# Designing a minibinder for a PorT family protein

The target is a PorT family protein from a Flavobacteriales bacterium.

Target sequence: MLRPFSPVLPFGLLLLAPLGSIAQHSGLGLKAGLLMSDTKSGVLHTEAIPNASAGLYFALRAGDRLEIQPELLLTSLGAGYTLAEGERGTVRTLYVQVPVSAKFYFSNVVNVQAGMQMGRLMMAQQHTPDGQADVTDSYETWDYGLVLGAGADLISGLDLGIRYYNGMRTILVDDNELFPRNRSIMISAGYRLGRLRAPSMTNRRR

Starting binder: GEEEEEKKKKKKKKKEERKEFLKTMLDAFKAVAEAMLKQVEAELPKNPDSPKGPELKPKEKLIRAALKILEAMEKQFV

Backbone model:
Amino acid sequence: MLRPFSPVLPFGLLLLAPLGSIAQHSGLGLKAGLLMSDTKSGVLHTEAIPNASAGLYFALRAGDRLEIQPELLLTSLGAGYTLAEGERGTVRTLYVQVPVSAKFYFSNVVNVQAGMQMGRLMMAQQHTPDGQADVTDSYETWDYGLVLGAGADLISGLDLGIRYYNGMRTILVDDNELFPRNRSIMISAGYRLGRLRAPSMTNRRR
Amino acid sequence: GEEEEEKKKKKKKKKEERKEFLKTMLDAFKAVAEAMLKQVEAELPKNPDSPKGPELKPKEKLIRAALKILEAMEKQFV
Repeated sequence: MLRPFSPVLPFGLLLLAPLGSIAQHSGLGLKAGLLMSDTKSGVLHTEAIPNASAGLYFALRAGDRLEIQPELLLTSLGAGYTLAEGERGTVRTLYVQVPVSAKFYFSNVVNVQAGMQMGRLMMAQQHTPDGQADVTDSYETWDYGLVLGAGADLISGLDLGIRYYNGMRTILVDDNELFPRNRSIMISAGYRLGRLRAPSMTNRRR
Repeated sequence: GEEEEEKKKKKKKKKEERKEFLKTMLDAFKAVAEAMLKQVEAELPKNPDSPKGPELKPKEKLIRAALKILEAMEKQFV
């Protein structure tokens, strides 16, 4: 039963509903980013690999210089590694991520961000010279950790950002000693309907 | 025997359900991005000398980049 149980229809309605209210102070936006990601482990030697992210964010004014920004992203993460015989491989994971960050504006343009992020694993694939394999069942379903970043809101309505994600969850099932955790650095650009100015500058008439 | 076959059937069903949900999520994200692209394209000036063009072109490029990312994810994982 695709129509009554498809998340496409309720997601589409949910994501479009705030557009009517954005003209005031809050904003729905689109974000795209490029990432370098790896896994942190005290035992494994992994290499950072390039990845990408795309999705939506909703900036909510919470004070004169403060926004709270939940996001809904599709993000690939992963790492490269060297097998025991020198053969190279990569594992790429695809997450639905829900970051929630506080953005503090120092000016009309510059902000810093800190928050938390949860992610639900959708798929994991291992790529080697021999081919690819679905390894999703070897990975934990949930990932979470902390985000820290900085950004700039341009006059054009674009926002730019850099964000570090430090995962706090061991990502492998049956992990006895490896304790790998995701981490990544993302650069991003976003576009929102109705540019949200720095809170201290907005609507100061009287 | 029967236990092994049941485990393989359950694993295959879970994989199919994950792929279907992922495809649905990708389609939803693409639909929103395409709606935003249509809005930006409707606001683009027909006159190439209009001052609105420089303000809207970076937004159009970002939306198209997001769509390319989503399509690449679909090819890789679906």

Every structure and outcome here is a prediction; none comes from a binding measurement.

## The first helix and its neighbour

Problem: With the starting binder as the reference, what do Arg18Lys and Glu20Asn do in its first helix?

Solution: They are predicted to impair binding. Arg18 forms salt bridges with target Asp134 and Asp137 and rests against Thr136, whereas lysine only grazes the target's Met122 and Thr136. Position 20 has no lasting contact either way, so the lost bridges are the likelier cause.

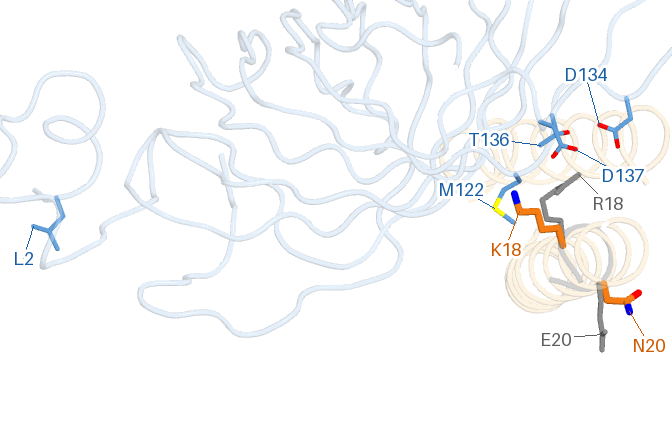
Arg18Lys and Glu20Asn with target Met122, Asp134, Thr136 and Asp137; old side chains are gray, new ones orange and target residues blue. Dashes in these pictures mark polar contacts in a single prediction; the description keeps to bonds found in a majority of the models.

Problem: How do Lys15Arg and Phe29Lys, on the same helix, fare?

Solution: Predicted binding is greatly impaired. Phe29 lies against target Gly55, Leu72 and Leu74, a nonpolar patch that lysine merely brushes and that probably suits a charge poorly. Arg15 also loses Lys15's salt bridge to target Asp134, so both swaps may contribute.

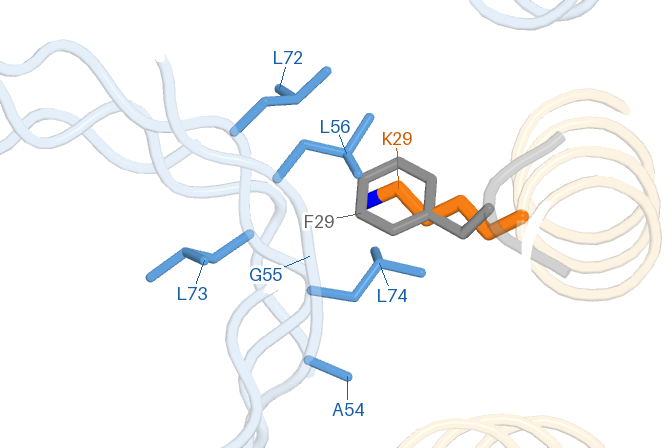
Phe29Lys with target Gly55, Leu72 and Leu74.

Problem: What follows from Leu62Ile and Leu70Glu in the second helix?

Solution: The pair is predicted to impair binding severely. Isoleucine keeps target Ala189 and Gly190 but trades Ala32 and Tyr191 for Leu158. Glutamate gives up Leu70's contact with target Ala54, plausibly because a carboxylate is costly to bury there.

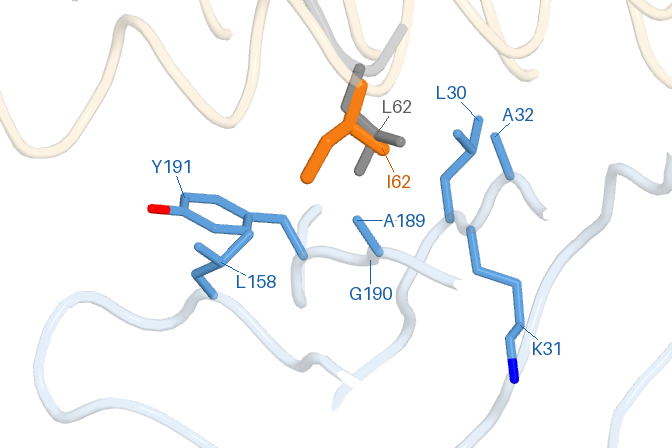
Leu62Ile with target Ala32, Leu158, Ala189, Gly190 and Tyr191.

Problem: Back on the first helix, what about Arg18Met with Val32Tyr?

Solution: A large impairment is predicted, and the binder sits differently. Met18 leaves the target's aspartates for Arg120 and Met122, while position 32 moves from target Leu15 and Leu56 to Ile22 and Phe58. Lost charge or added bulk could drive the shift.

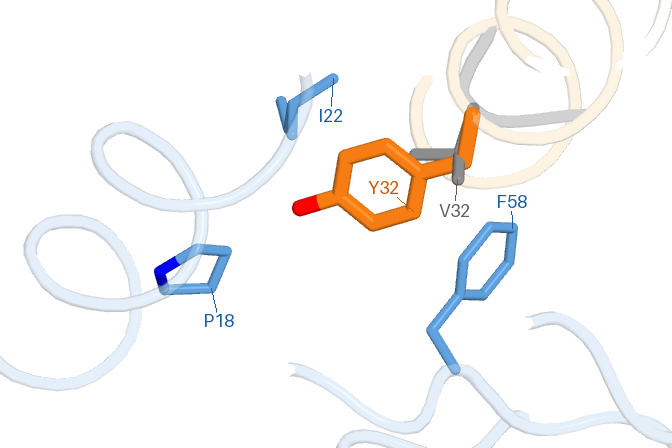
Val32Tyr with target Pro18, Ile22 and Phe58, the old binder overlaid on the new pose.

Problem: Do Lys11Ala and Lys19Arg, early in that helix, matter?

Solution: Predicted binding hardly changes, so the reference stays. Ala11 loses target Asp137, and Arg19 has less contact with target Met123 than lysine did. The binder's Lys15 loses its salt bridge, but its Lys14 gains one with target Asp137, perhaps compensating.

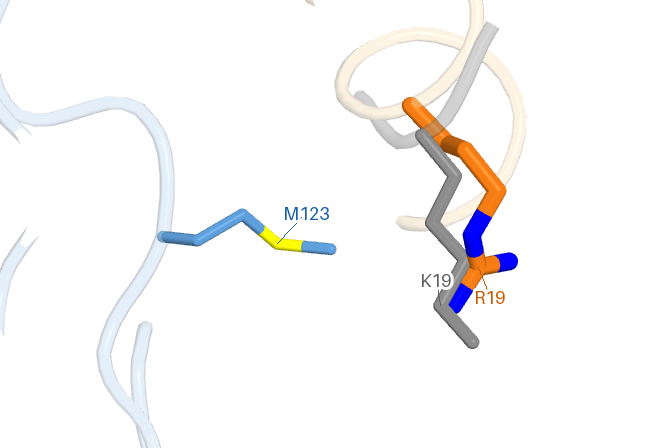
Lys19Arg with target Met123.

## The second helix and the aromatic contacts

Problem: What happens with Pro58Ala and Phe77Tyr, near opposite ends of the second helix?

Solution: They are predicted to improve binding, and this design becomes the reference. Ala58 gives up proline's contact with target Leu158. Tyr77 keeps the target's Leu94, Met123 and Gln125 but loses Arg92 and Thr93. Binder Gln76 adds a hydrogen bond to target Gln125 and binder Met25 reaches target Leu72, although Arg18 loses its bridge to target Asp137. Alanine may favor the helix, but neither swap can be credited alone.

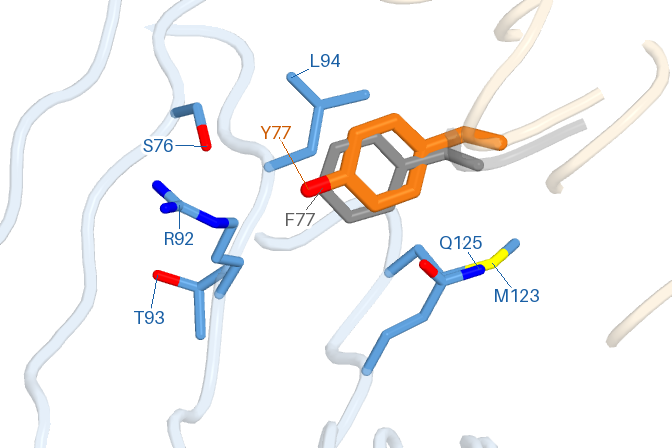
Phe77Tyr with target Arg92, Thr93, Leu94, Met123 and Gln125.

Problem: How does the new reference take Phe21Tyr and Val40Asn in the first helix?

Solution: Binding is predicted to stay about the same. Either ring at 21 rests on target Met122, suggesting room for the hydroxyl, and neither residue at 40 holds a steady target contact.

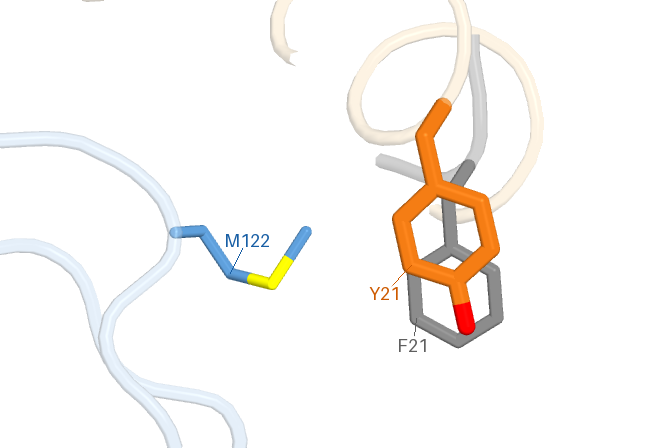
Phe21Tyr with target Met122.

Problem: What if Leu62Ile is paired with Pro48Gln in the connecting loop?

Solution: No appreciable change is predicted. Position 48 stays clear of the target, and Ile62 again exchanges target Ala32 and Tyr191 for Leu158. This points to Leu70Glu as the trouble in the earlier pairing, though the reference has since changed.

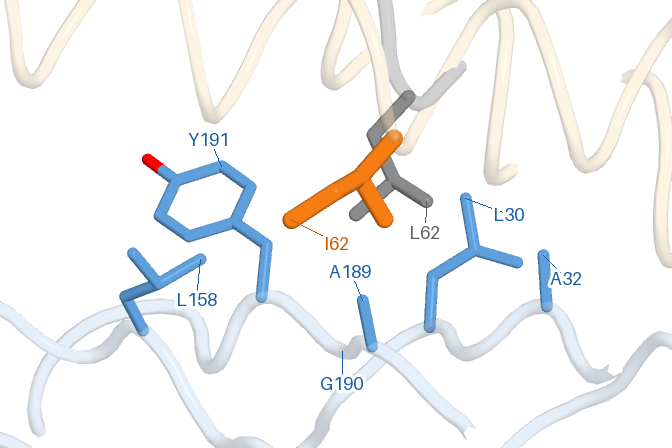
Leu62Ile with target Ala32, Leu158, Ala189, Gly190 and Tyr191.

Problem: What comes of Leu62Gln together with the reversal Tyr77Phe?

Solution: This trial is predicted to impair binding heavily. Gln62 retains only target Ala189, suggesting that a long polar side chain fits poorly. Phe77 touches the same residues as tyrosine, but binder Gln76 loses the added hydrogen bond to target Gln125, so the reversal may also cost something.

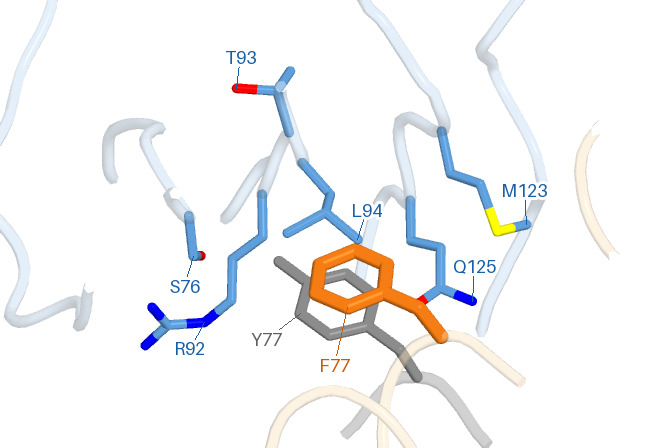
Tyr77Phe with target Leu94, Met123 and Gln125.

## The nonpolar face of both helices

Problem: What is the effect of Leu26Ile and Lys59Ile, one in each helix?

Solution: Together they are predicted to improve binding, and both enter the reference. Ile26 keeps leucine's contact with target Leu74, which binder Met25 now also reaches. Ile59 keeps target Tyr191 and adds Leu158. A nonpolar side chain plausibly suits that pair better than lysine, though the swaps are not tested separately.

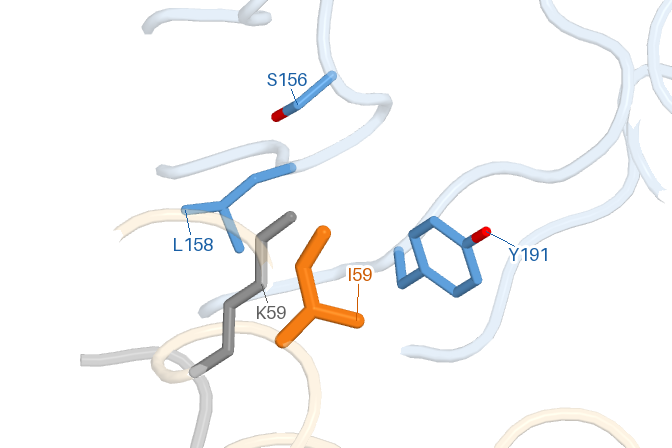
Lys59Ile with target Ser156, Leu158 and Tyr191.

Problem: How about Lys7Arg, near the binder's start, with Leu62Val?

Solution: Predicted binding is essentially unchanged. Position 7 has no stable contact before or after. The smaller Val62 keeps target Ala189 and Gly190 and loses Ala32 and Tyr191, but binder Ile63 picks up that tyrosine, possibly offsetting the loss.

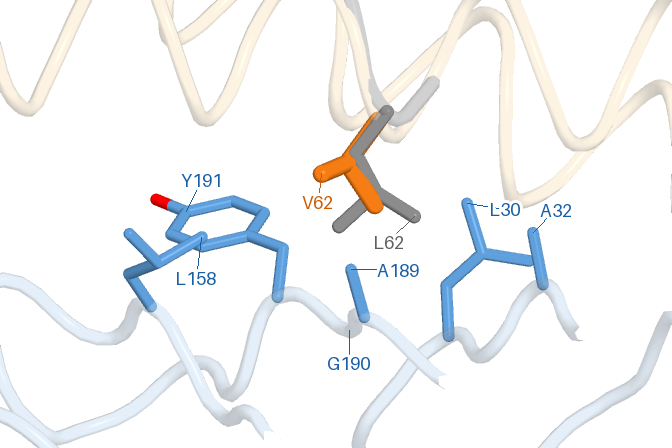
Leu62Val with target Ala32, Ala189, Gly190 and Tyr191.

Problem: What do Leu22Phe and Ala33Phe do in the first helix?

Solution: They are predicted to impair binding sharply. Phe22 keeps target Leu94 and trades Met122 for Leu74, while Phe33 extends from target Leu30 to Gly55 and Leu56. The binder's Ile26 and Ala66 lose target Leu74 and Leu30, respectively, so the rings may be crowding out their neighbours.

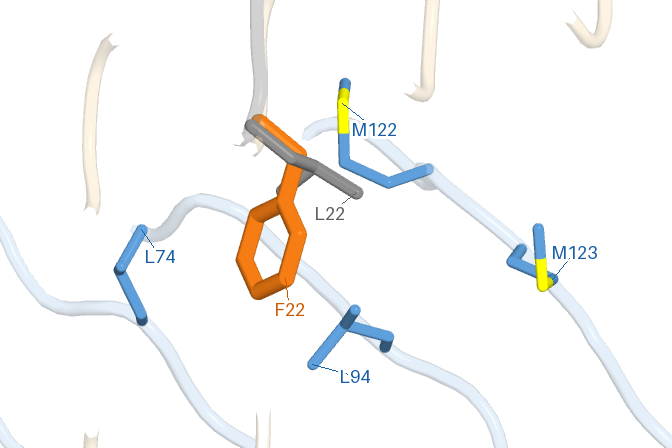
Leu22Phe with target Leu74, Leu94 and Met122.

Problem: How do Lys15Tyr in the first helix and Ile59Trp in the second compare with the reference?

Solution: Binding is predicted to be much impaired. Tyr15 replaces the salt bridge to target Asp134 with packing there and on Met123. Trp59 loses target Leu158 but hydrogen-bonds to the Ser156 backbone and reaches Gly157, Arg195 and Leu196. Binder Lys11 loses its bridge to target Asp137, while Arg18 gains one to target Asp134. These mixed changes do not clearly explain so large a drop.

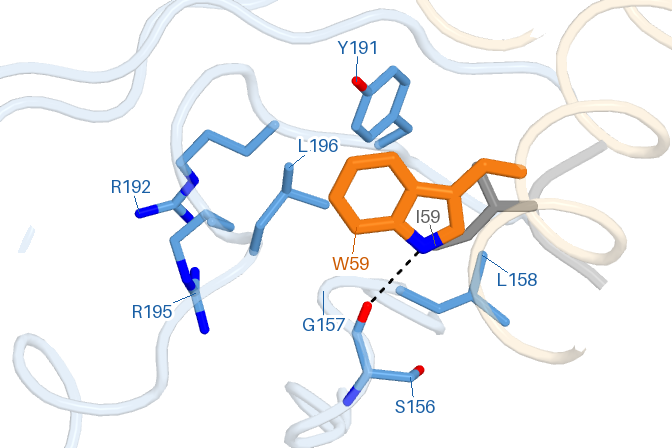
Ile59Trp with target Ser156, Leu158, Tyr191, Arg195 and Leu196.

Problem: What if Leu62Val comes with Gln39Arg, late in the first helix?

Solution: The prediction stays about level with the reference. Arg39 settles against target Leu193, which glutamine only skims, and Val62 again keeps just target Ala189 and Gly190. The extra packing brings no evident net gain.

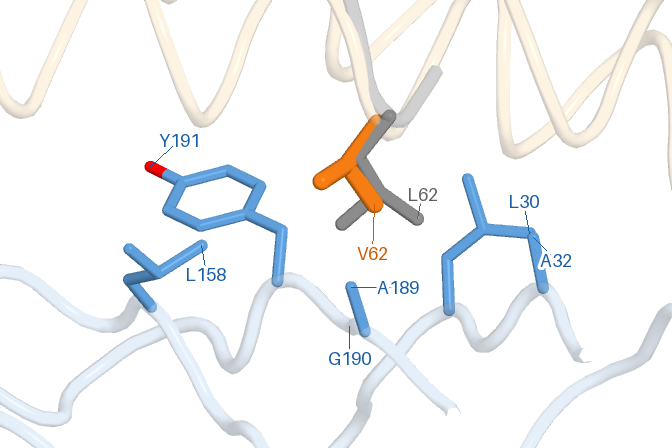
Leu62Val with target Ala32, Ala189, Gly190 and Tyr191.

Problem: What results from Arg18Gln and Leu62Thr, one on each helix?

Solution: They leave predicted binding much as it was. In this reference Arg18 has no salt bridge to lose, which may explain the tolerance; glutamine keeps its packing on target Met122 but not its backbone hydrogen bond. Thr62 holds target Ala189 and Gly190 as valine does, so a small polar group seems acceptable.

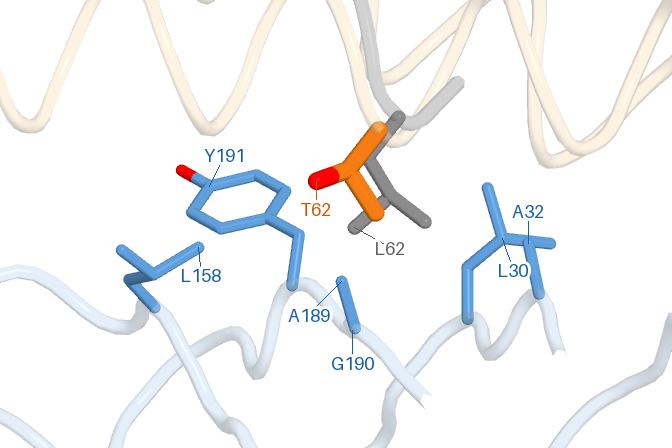
Leu62Thr with target Ala32, Ala189, Gly190 and Tyr191.

Problem: How do Ile63Val and Ala66Arg fare in the middle of the second helix?

Solution: A steep impairment of binding is predicted. Val63 nearly loses isoleucine's contact with target Leu30. Arg66 keeps alanine's contact with that leucine, reaches target Ala32 and hydrogen-bonds to the Gly55 backbone, but the binder's Ala33, Ile59 and Leu62 each lose a partner. A long, charged side chain probably disturbs this close nonpolar fit.

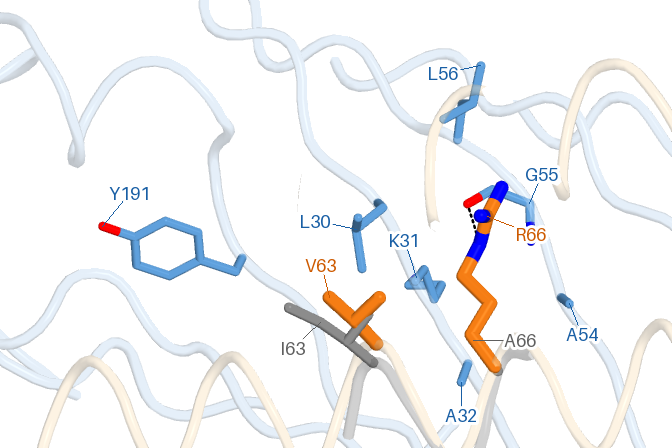
Ala66Arg and Ile63Val with target Leu30, Ala32 and Gly55.

## What the target wants

The best design carries Leu26Ile, Pro58Ala, Lys59Ile and Phe77Tyr. It is predicted to bind far better than the starting binder, with a confidently modelled interface.

Final binder: GEEEEEKKKKKKKKKEERKEFLKTMIDAFKAVAEAMLKQVEAELPKNPDSPKGPELKAIEKLIRAALKILEAMEKQYV

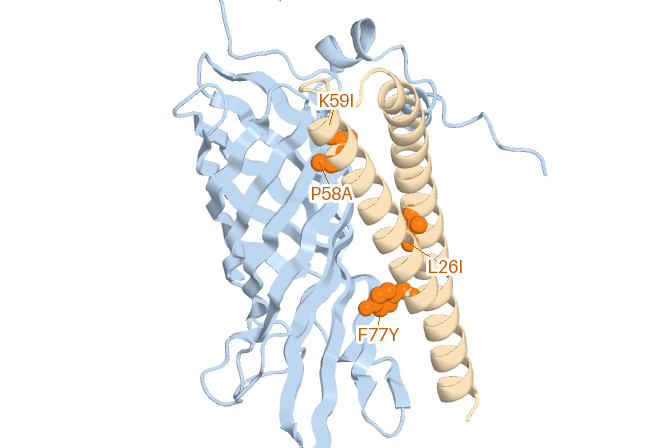
The final complex, with the target pale blue, the binder pale orange and side chains that differ from the start as orange spheres.

The predictions favor a nonpolar face across the target's strands. On the first helix, Leu22, Met25, Ile26 and Phe29 cover target Leu72, Leu74 and Leu94. On the second, Ile59 meets target Leu158 and Tyr191, Ile63 meets target Leu30, and Ile69 and Leu70 meet target Ala54. Near the binder's end, Gln76 hydrogen-bonds to target Gln125 beside the aromatic Tyr77, while Ala58 needs no target contact.

Binder position 62 accepts leucine, isoleucine, valine or threonine, and 21 takes phenylalanine or tyrosine. Positive side chains at 11 and 15 complement target Asp137 and Asp134, though individual salt bridges appear replaceable.

Since swaps come in pairs, the cautions are inferences. The predictions favor keeping binder positions 33 and 66 small and avoiding charges at 29, 66 and 70, glutamine at 62, and bulky rings at 22, 32 and 59, even where they add contacts.